User: The target is the CPXCG motif-containing cysteine-rich protein from a Gammaproteobacteria bacterium.

Target sequence: MNIVTSRLHCPYCGKLFELEMEENAQEDDLIEECPLCGSPVDIRLVLDEDGKVIDAEIHRADGDTDE

Starting binder: SPEEDAEANRELARIRSAIIRDVMEQYDADAPEEAYIEIYEEVKRRLKPVYAEIREERPRVRRVVDRNDRWFDRGGPKLVRNRFRKFLRRKRAQ

Computed backbone of the complex, before any changes:
Amino acid sequence: MNIVTSRLHCPYCGKLFELEMEENAQEDDLIEECPLCGSPVDIRLVLDEDGKVIDAEIHRADGDTDE
Amino acid sequence: SPEEDAEANRELARIRSAIIRDVMEQYDADAPEEAYIEIYEEVKRRLKPVYAEIREERPRVRRVVDRNDRWFDRGGPKLVRNRFRKFLRRKRAQ
Repeated sequence: MNIVTSRLHCPYCGKLFELEMEENAQEDDLIEECPLCGSPVDIRLVLDEDGKVIDAEIHRADGDTDE
Repeated sequence: SPEEDAEANRELARIRSAIIRDVMEQYDADAPEEAYIEIYEEVKRRLKPVYAEIREERPRVRRVVDRNDRWFDRGGPKLVRNRFRKFLRRKRAQ
């Protein structure tokens, strides 16, 4: 199948890594681990008009505690 | 230090991934996807003493452990489901 690659900055360690995703995703969000620091990250898939994955957005998955 | 935190985080991720893999390997290709719930619960059970031990023996990284523990309660099911889907796909292709 076709693989889409996106380059993402880890929201915890700041380092750049590549994420490989299938073009025909069955869902629009994933949880992954940063391959460099191991922190959990939320991946939101960005889809085009045909439903194909064209990019990804990354956010912290532990998700809470701003004080 | 940030370097100690990053190393602890990587080690915790390695342990978590190894436990997920070990538990998943007990399922075969015809397992239902919903079995990820059982896998998550077993992984969680195996992780609790790991977290407790590190908190006691390495207090300097306790906040990292606490964050990992709290996160796995919330996001762990999605992580395990994602890993199990990939596992089943690979096993079915064999």

All structures and binding effects discussed here come from computation, not measurement. What does p.Gly75Asn do in the binder's third helix?

Reply: It is a predicted loss. Neither version docks convincingly, so contacts cannot explain the difference. The starting design remains the incumbent.

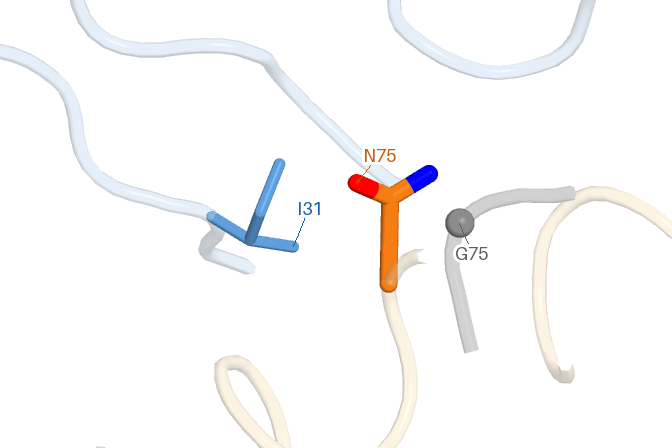
Close-up of p.Gly75Asn near target Ile31, with the old side chain gray, the new one orange and target residues blue. These views use one predicted model apiece and draw its polar contacts as dashes; some don't hold up in repeat predictions, and the text doesn't count them.

User: What about p.Arg89Ile, farther along that helix?

Reply: This is a large predicted gain. A credible complex emerges where there was none, with Ile89 resting against target Ile3 and Glu22. A compact hydrophobic group probably suits Ile3 and the carbon stretch of Glu22 better than a long, charged arginine. This candidate becomes the incumbent.

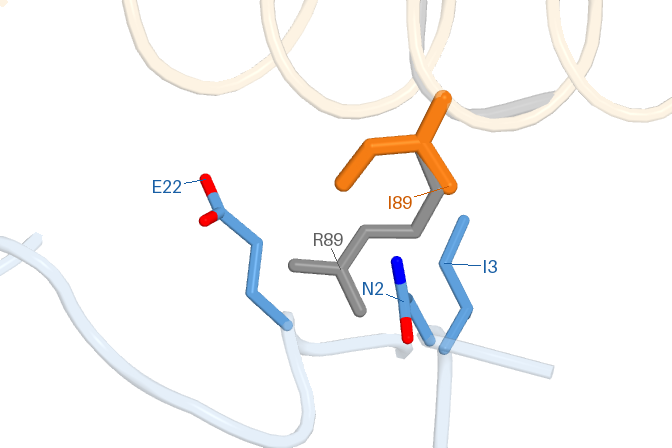
p.Arg89Ile by target Asn2, Ile3 and Glu22, with the old binder overlaid on the new pose.

User: How does p.Glu33Arg/p.Arg90Thr compare?

Reply: It is a much poorer predicted binder. In helix 2, the binder's new Arg33 hydrogen-bonds to target Gln26, which the glutamate only grazed. In helix 3, however, Thr90 gives up arginine's contact with target Ile3 and salt bridge to Glu20, and binder Arg83 and Lys86 also lose interactions. Those losses plausibly outweigh the additions, though neither substitution is isolated.

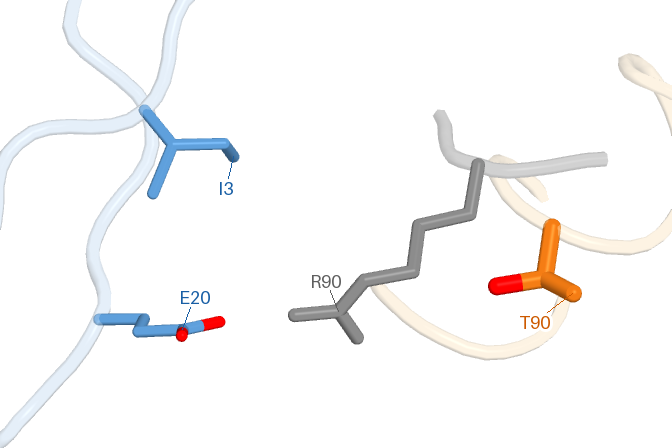
p.Arg90Thr with target Ile3 and Glu20.

User: And p.Arg16Ile/p.Lys78Tyr?

Reply: The pair is expected to hurt badly, leaving no reliable binding mode. In the incumbent, Arg16 in helix 1 pairs with target Glu33, while Lys78 in helix 3 pairs with Asp29 and lies against Ile31. Removing two positive charges facing an acidic surface is a likely cause.

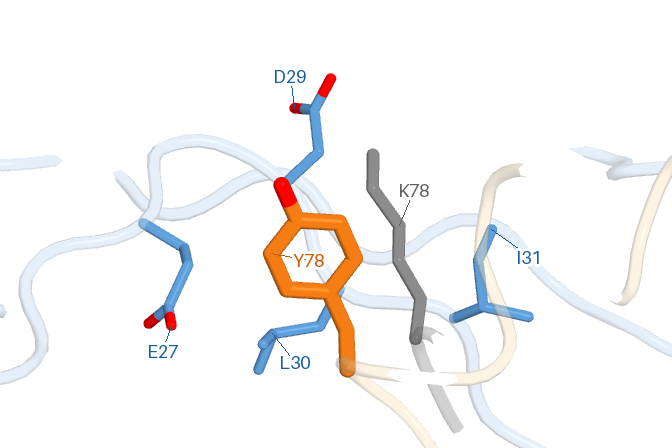
p.Lys78Tyr with target Glu27, Asp29, Leu30 and Ile31.

User: What happens with p.Glu38Asp in helix 2?

Reply: It is computed to be about neutral. Neither side chain makes lasting contact with the target, and the charge is preserved. The incumbent stays.

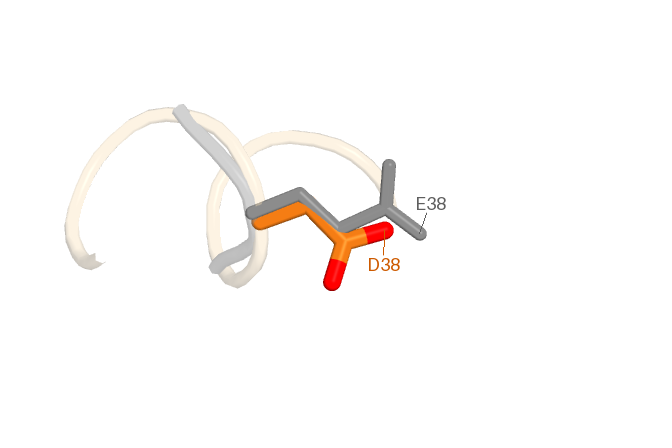
p.Glu38Asp, with no target residue near enough to draw.

User: What is the effect of p.Trp71Val/p.Arg85Lys, both in helix 3?

Reply: They are predicted to diminish binding sharply, and the docking becomes uncertain. Trp71 covers target Ile31 and Pro40, while Arg85 lies along Glu22 and Gln26 and forms a salt bridge with Glu27. Valine offers far less surface, and lysine keeps the charge but has fewer hydrogen-bond donors. Either could matter.

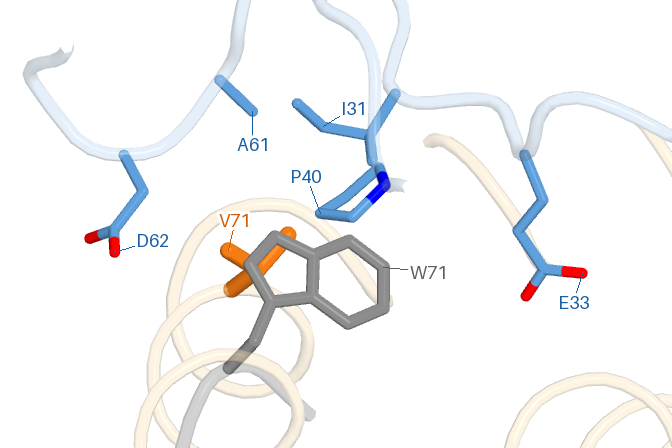
p.Trp71Val with target Ile31, Glu33, Pro40, Ala61 and Asp62.

User: How about p.Ala52Asp/p.Ile89Arg?

Reply: A large predicted loss results, with no dependable placement. Ala52, in helix 2, has no persistent target partner, whereas Ile89 meets target Ile3 and Glu22. Reverting to arginine is the likelier culprit, since the starting design also has Arg89 and docks uncertainly.

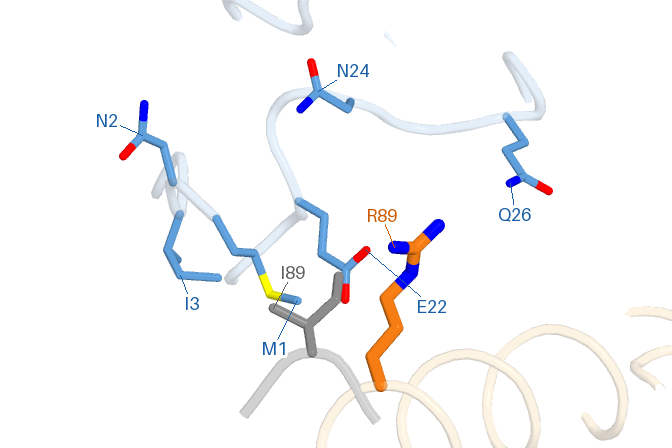
p.Ile89Arg with target Met1, Ile3, Glu22 and their neighbors.

User: What does p.Arg10Glu/p.Leu79Ala do?

Reply: It is computed to be strongly unfavorable, and the complex is no longer well defined. Arg10 in helix 1 leans on target Leu36 and Cys37, and Leu79 in helix 3 spans Ile31, Glu32 and Glu33. Adding negative charge near an acidic target and trimming a hydrophobic contact could both contribute.

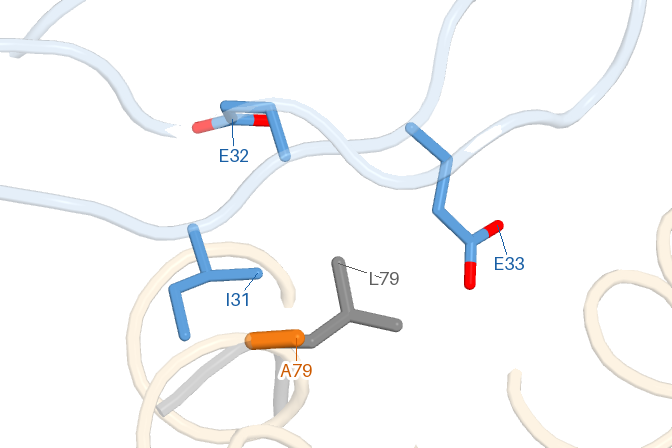
p.Leu79Ala with target Ile31, Glu32 and Glu33.

User: What about p.Lys86Arg in helix 3?

Reply: It is expected to hurt. Lys86 touches target Ile3 and Glu20, hydrogen-bonds to the Glu20 backbone and forms a salt bridge with Glu32. Arginine keeps only the salt bridge, and binder Asn82 shifts its hydrogen bond from target Glu32 to the Ile31 backbone. The site seems to need lysine's slimmer shape as well as its charge.

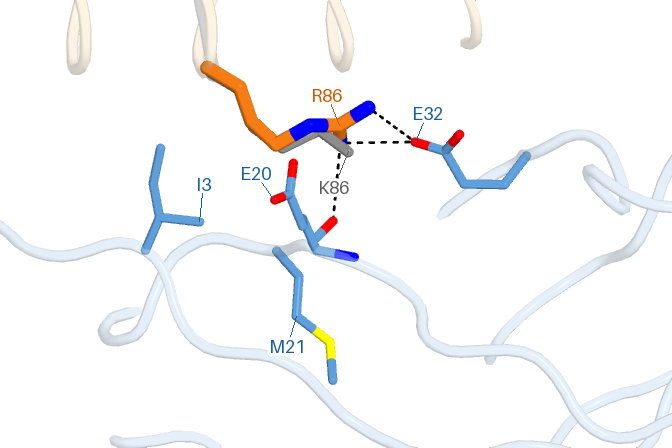
p.Lys86Arg with target Ile3, Glu20, Met21 and Glu32.

User: And p.Arg85Tyr, one position earlier?

Reply: That makes a far poorer predicted binder, without a trustworthy pose. Tyrosine cannot reproduce arginine's salt bridge to target Glu27, and its rigid, neutral ring probably suits the polar patch around Glu22 and Gln26 less well.

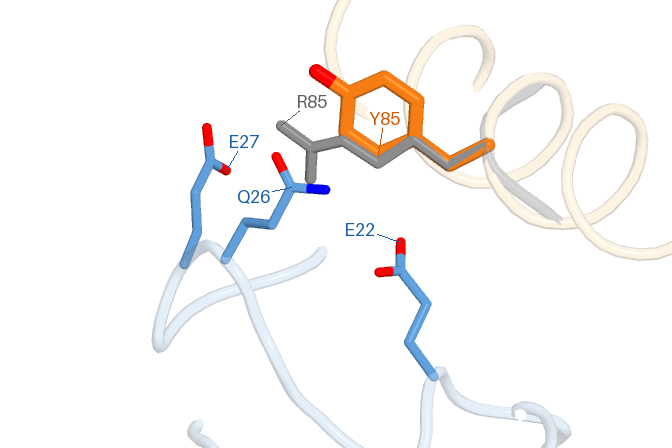
p.Arg85Tyr by target Glu22, Gln26 and Glu27, with the variant superimposed on the earlier design's pose.

User: How does p.Asn9Asp/p.Lys86Ser fare?

Reply: It is predicted to diminish binding greatly, and no clear docking survives. Asn9 in helix 1 hydrogen-bonds to target Ser39 and the Cys37 backbone, but aspartate lacks its donor group. Serine is uncharged and probably too short for Lys86's links to target Glu20 and Glu32. Their separate effects are unknown.

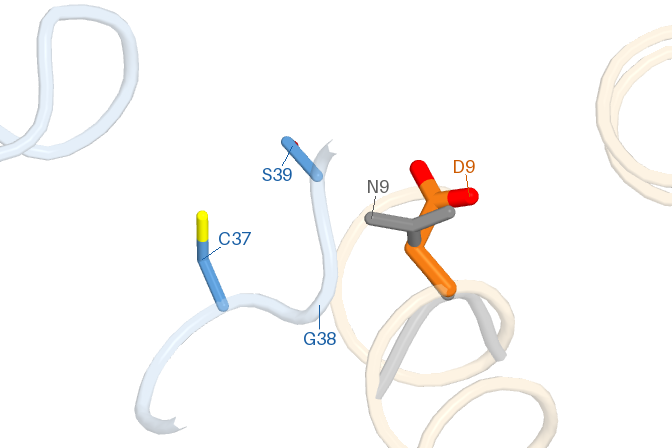
p.Asn9Asp by target Cys37, Gly38 and Ser39, with the variant superimposed on the earlier design's pose.

User: What about p.Glu33Ala/p.Lys86Arg?

Reply: The combination is computed to be unfavorable. Binder Ala33 gives up only a faint contact with target Gln26, while Arg86 again retains just the Glu32 salt bridge. Binder Arg81 gains contact with target Glu27, and Arg85 leaves Glu22. The result resembles p.Lys86Arg alone, suggesting that the alanine matters little.

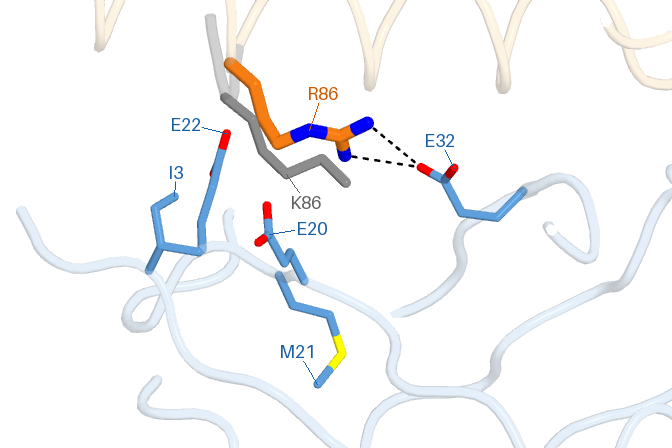
p.Lys86Arg with target Ile3, Glu20, Met21, Glu22 and Glu32.

User: What comes of p.Trp71Tyr/p.Arg83His in helix 3?

Reply: They bring a large predicted loss and an unresolved binding mode. Tyrosine offers a smaller ring to target Ile31 and Pro40. Histidine, short and mostly neutral, is unlikely to replace Arg83's salt bridges to target Glu32 and Glu33. Either or both may be responsible.

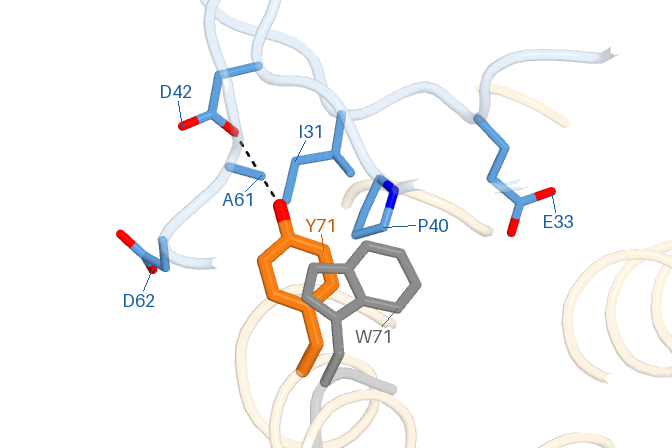
p.Trp71Tyr with target Ile31, Glu33, Pro40 and nearby residues.

User: And p.Arg74Lys/p.Arg85Tyr, in the same helix?

Reply: This candidate is expected to hurt considerably. Lys74 drops a marginal contact with target Asp62, and Tyr85 merely brushes Glu27 where arginine made a salt bridge. Binder Trp71 gains contact with target Ala61, but Lys86 and Ile89 both leave Ile3. Given its result alone, Tyr85 probably explains much of this.

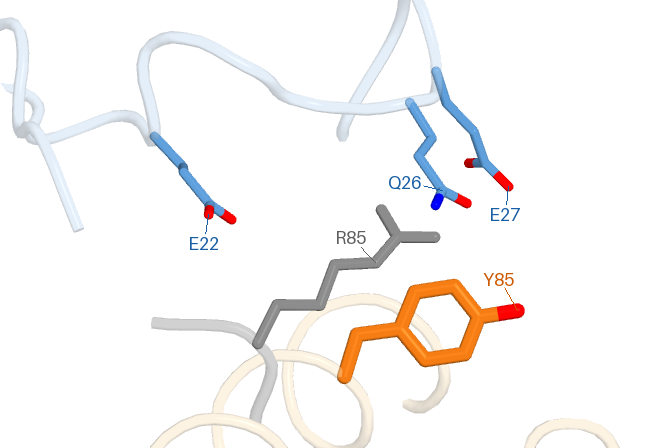
p.Arg85Tyr with target Glu22, Gln26 and Glu27.

User: How does p.Arg10Gln/p.Leu79Ile do?

Reply: It is a poorer predicted binder. Gln10 still touches target Cys37 and now hydrogen-bonds to the Leu36 backbone. Ile79 keeps target Ile31 and Glu32 but misses Glu33, which also loses its hydrogen bond to binder Ser17. New contacts from binder Trp71 and Lys78 apparently do not compensate. Isoleucine's branching or the lost charge could be at fault.

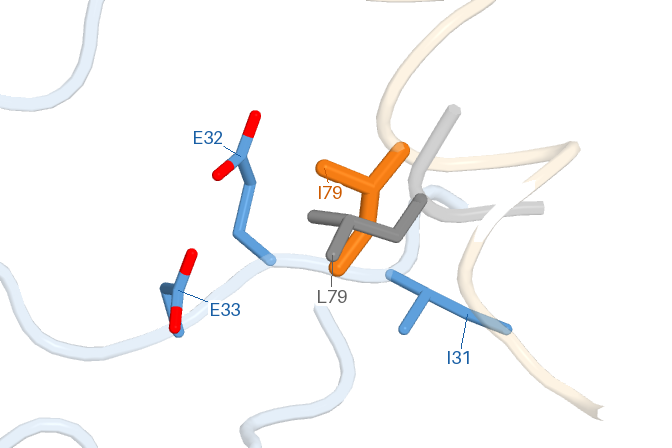
p.Leu79Ile with target Ile31, Glu32 and Glu33.

User: What is the effect of p.Tyr36Ala/p.Gly75Leu?

Reply: The pair is predicted to boost binding greatly. Gly75 scarcely reaches target Ile31, whereas Leu75 nestles against Ile31, Pro40 and Ala61. Binder Trp71 shifts from target Ile31 to Glu33, and binder Arg16 and Arg74 gain hydrogen bonds to the backbone of target Gly38 and Ala61, respectively.

Position 36, in helix 2, has no stable target contact either way. Leucine filling a nonpolar gap is therefore the likely explanation, though it is not isolated. Polar asparagine's predicted loss there, in the starting design, fits this reading. Both substitutions enter the new incumbent.

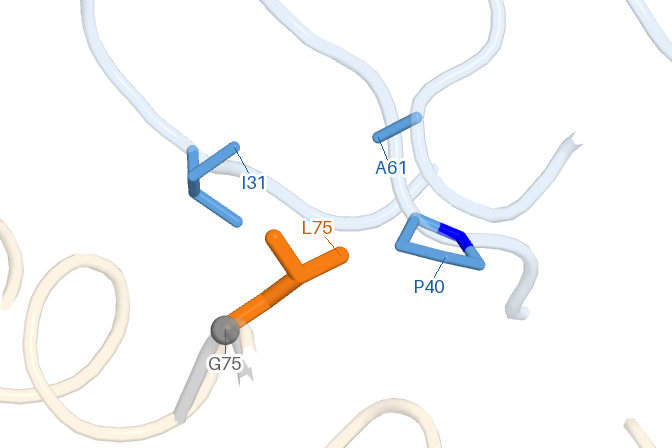
p.Gly75Leu with target Ile31, Pro40 and Ala61.

User: What about p.Arg70Phe/p.Arg85Tyr in helix 3?

Reply: It is computed to be highly unfavorable. Position 70 stays clear of the target with either residue. In this incumbent, Arg85 forms a salt bridge with target Glu22, which tyrosine trades for contact with Gln26. Binder Arg74, Ile89 and Arg90 also lose interactions. Tyr85 is again the main suspect.

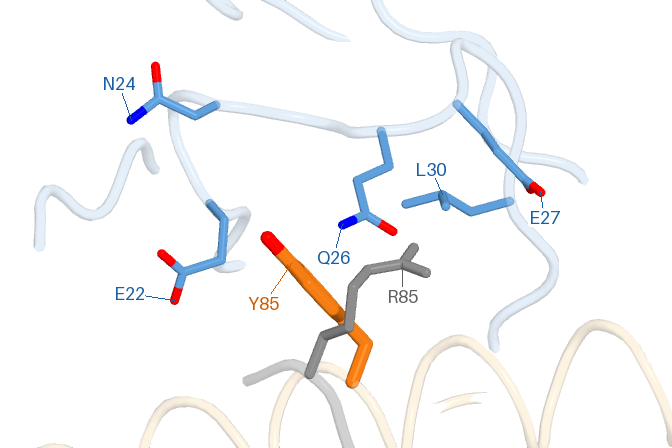
p.Arg85Tyr with target Glu22, Gln26, Glu27 and their neighbors.

User: Which design is best overall?

Reply: The one carrying p.Tyr36Ala/p.Gly75Leu/p.Arg89Ile, a large predicted gain over the start, with a confidently modelled interface.

Its sequence is: SPEEDAEANRELARIRSAIIRDVMEQYDADAPEEAAIEIYEEVKRRLKPVYAEIREERPRVRRVVDRNDRWFDRLGPKLVRNRFRKFLIRKRAQ

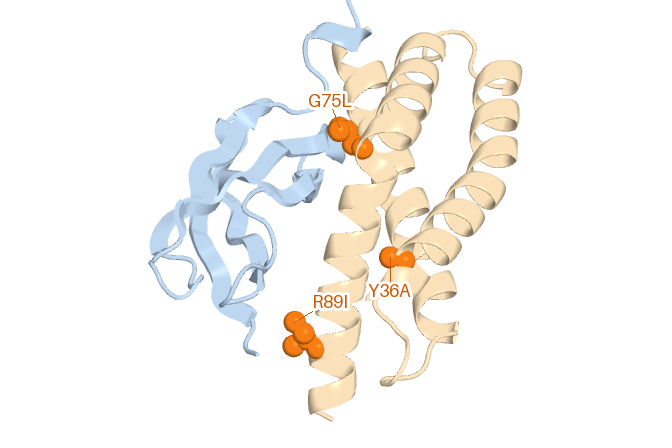
The whole final complex, with the target pale blue, the binder pale orange and side chains that differ from the start as orange spheres.

User: What does this target want from a binder?

Reply: The predictions favor hydrophobic anchors along helix 3, surrounded by positive charge. Binder Ile89 covers target Met1, Ile3 and Glu22, while Trp71, Leu75 and Leu79 cover the region around Ile31, Glu33 and Pro40.

Long, basic side chains meet the target's acids: binder Lys78 with Asp29, Arg81 with Glu27, Arg83 with Glu32 and Glu33, Arg85 with Glu22, Lys86 with Glu32, and Arg90 with Glu20. Binder Asn82 adds a hydrogen bond to Glu32. From helix 1, Asn9, Arg10, Ala13 and Arg16 engage target Cys37 to Ser39, with Asn9 and Arg16 supplying hydrogen bonds.

Single substitutions argue against arginine at binder positions 86 and 89, asparagine at 75 and tyrosine at 85. Paired ones suggest, less firmly, avoiding smaller side chains at 71 and 79, acidic ones at 9 and 10, and the removal of positive charges that face the target's acids.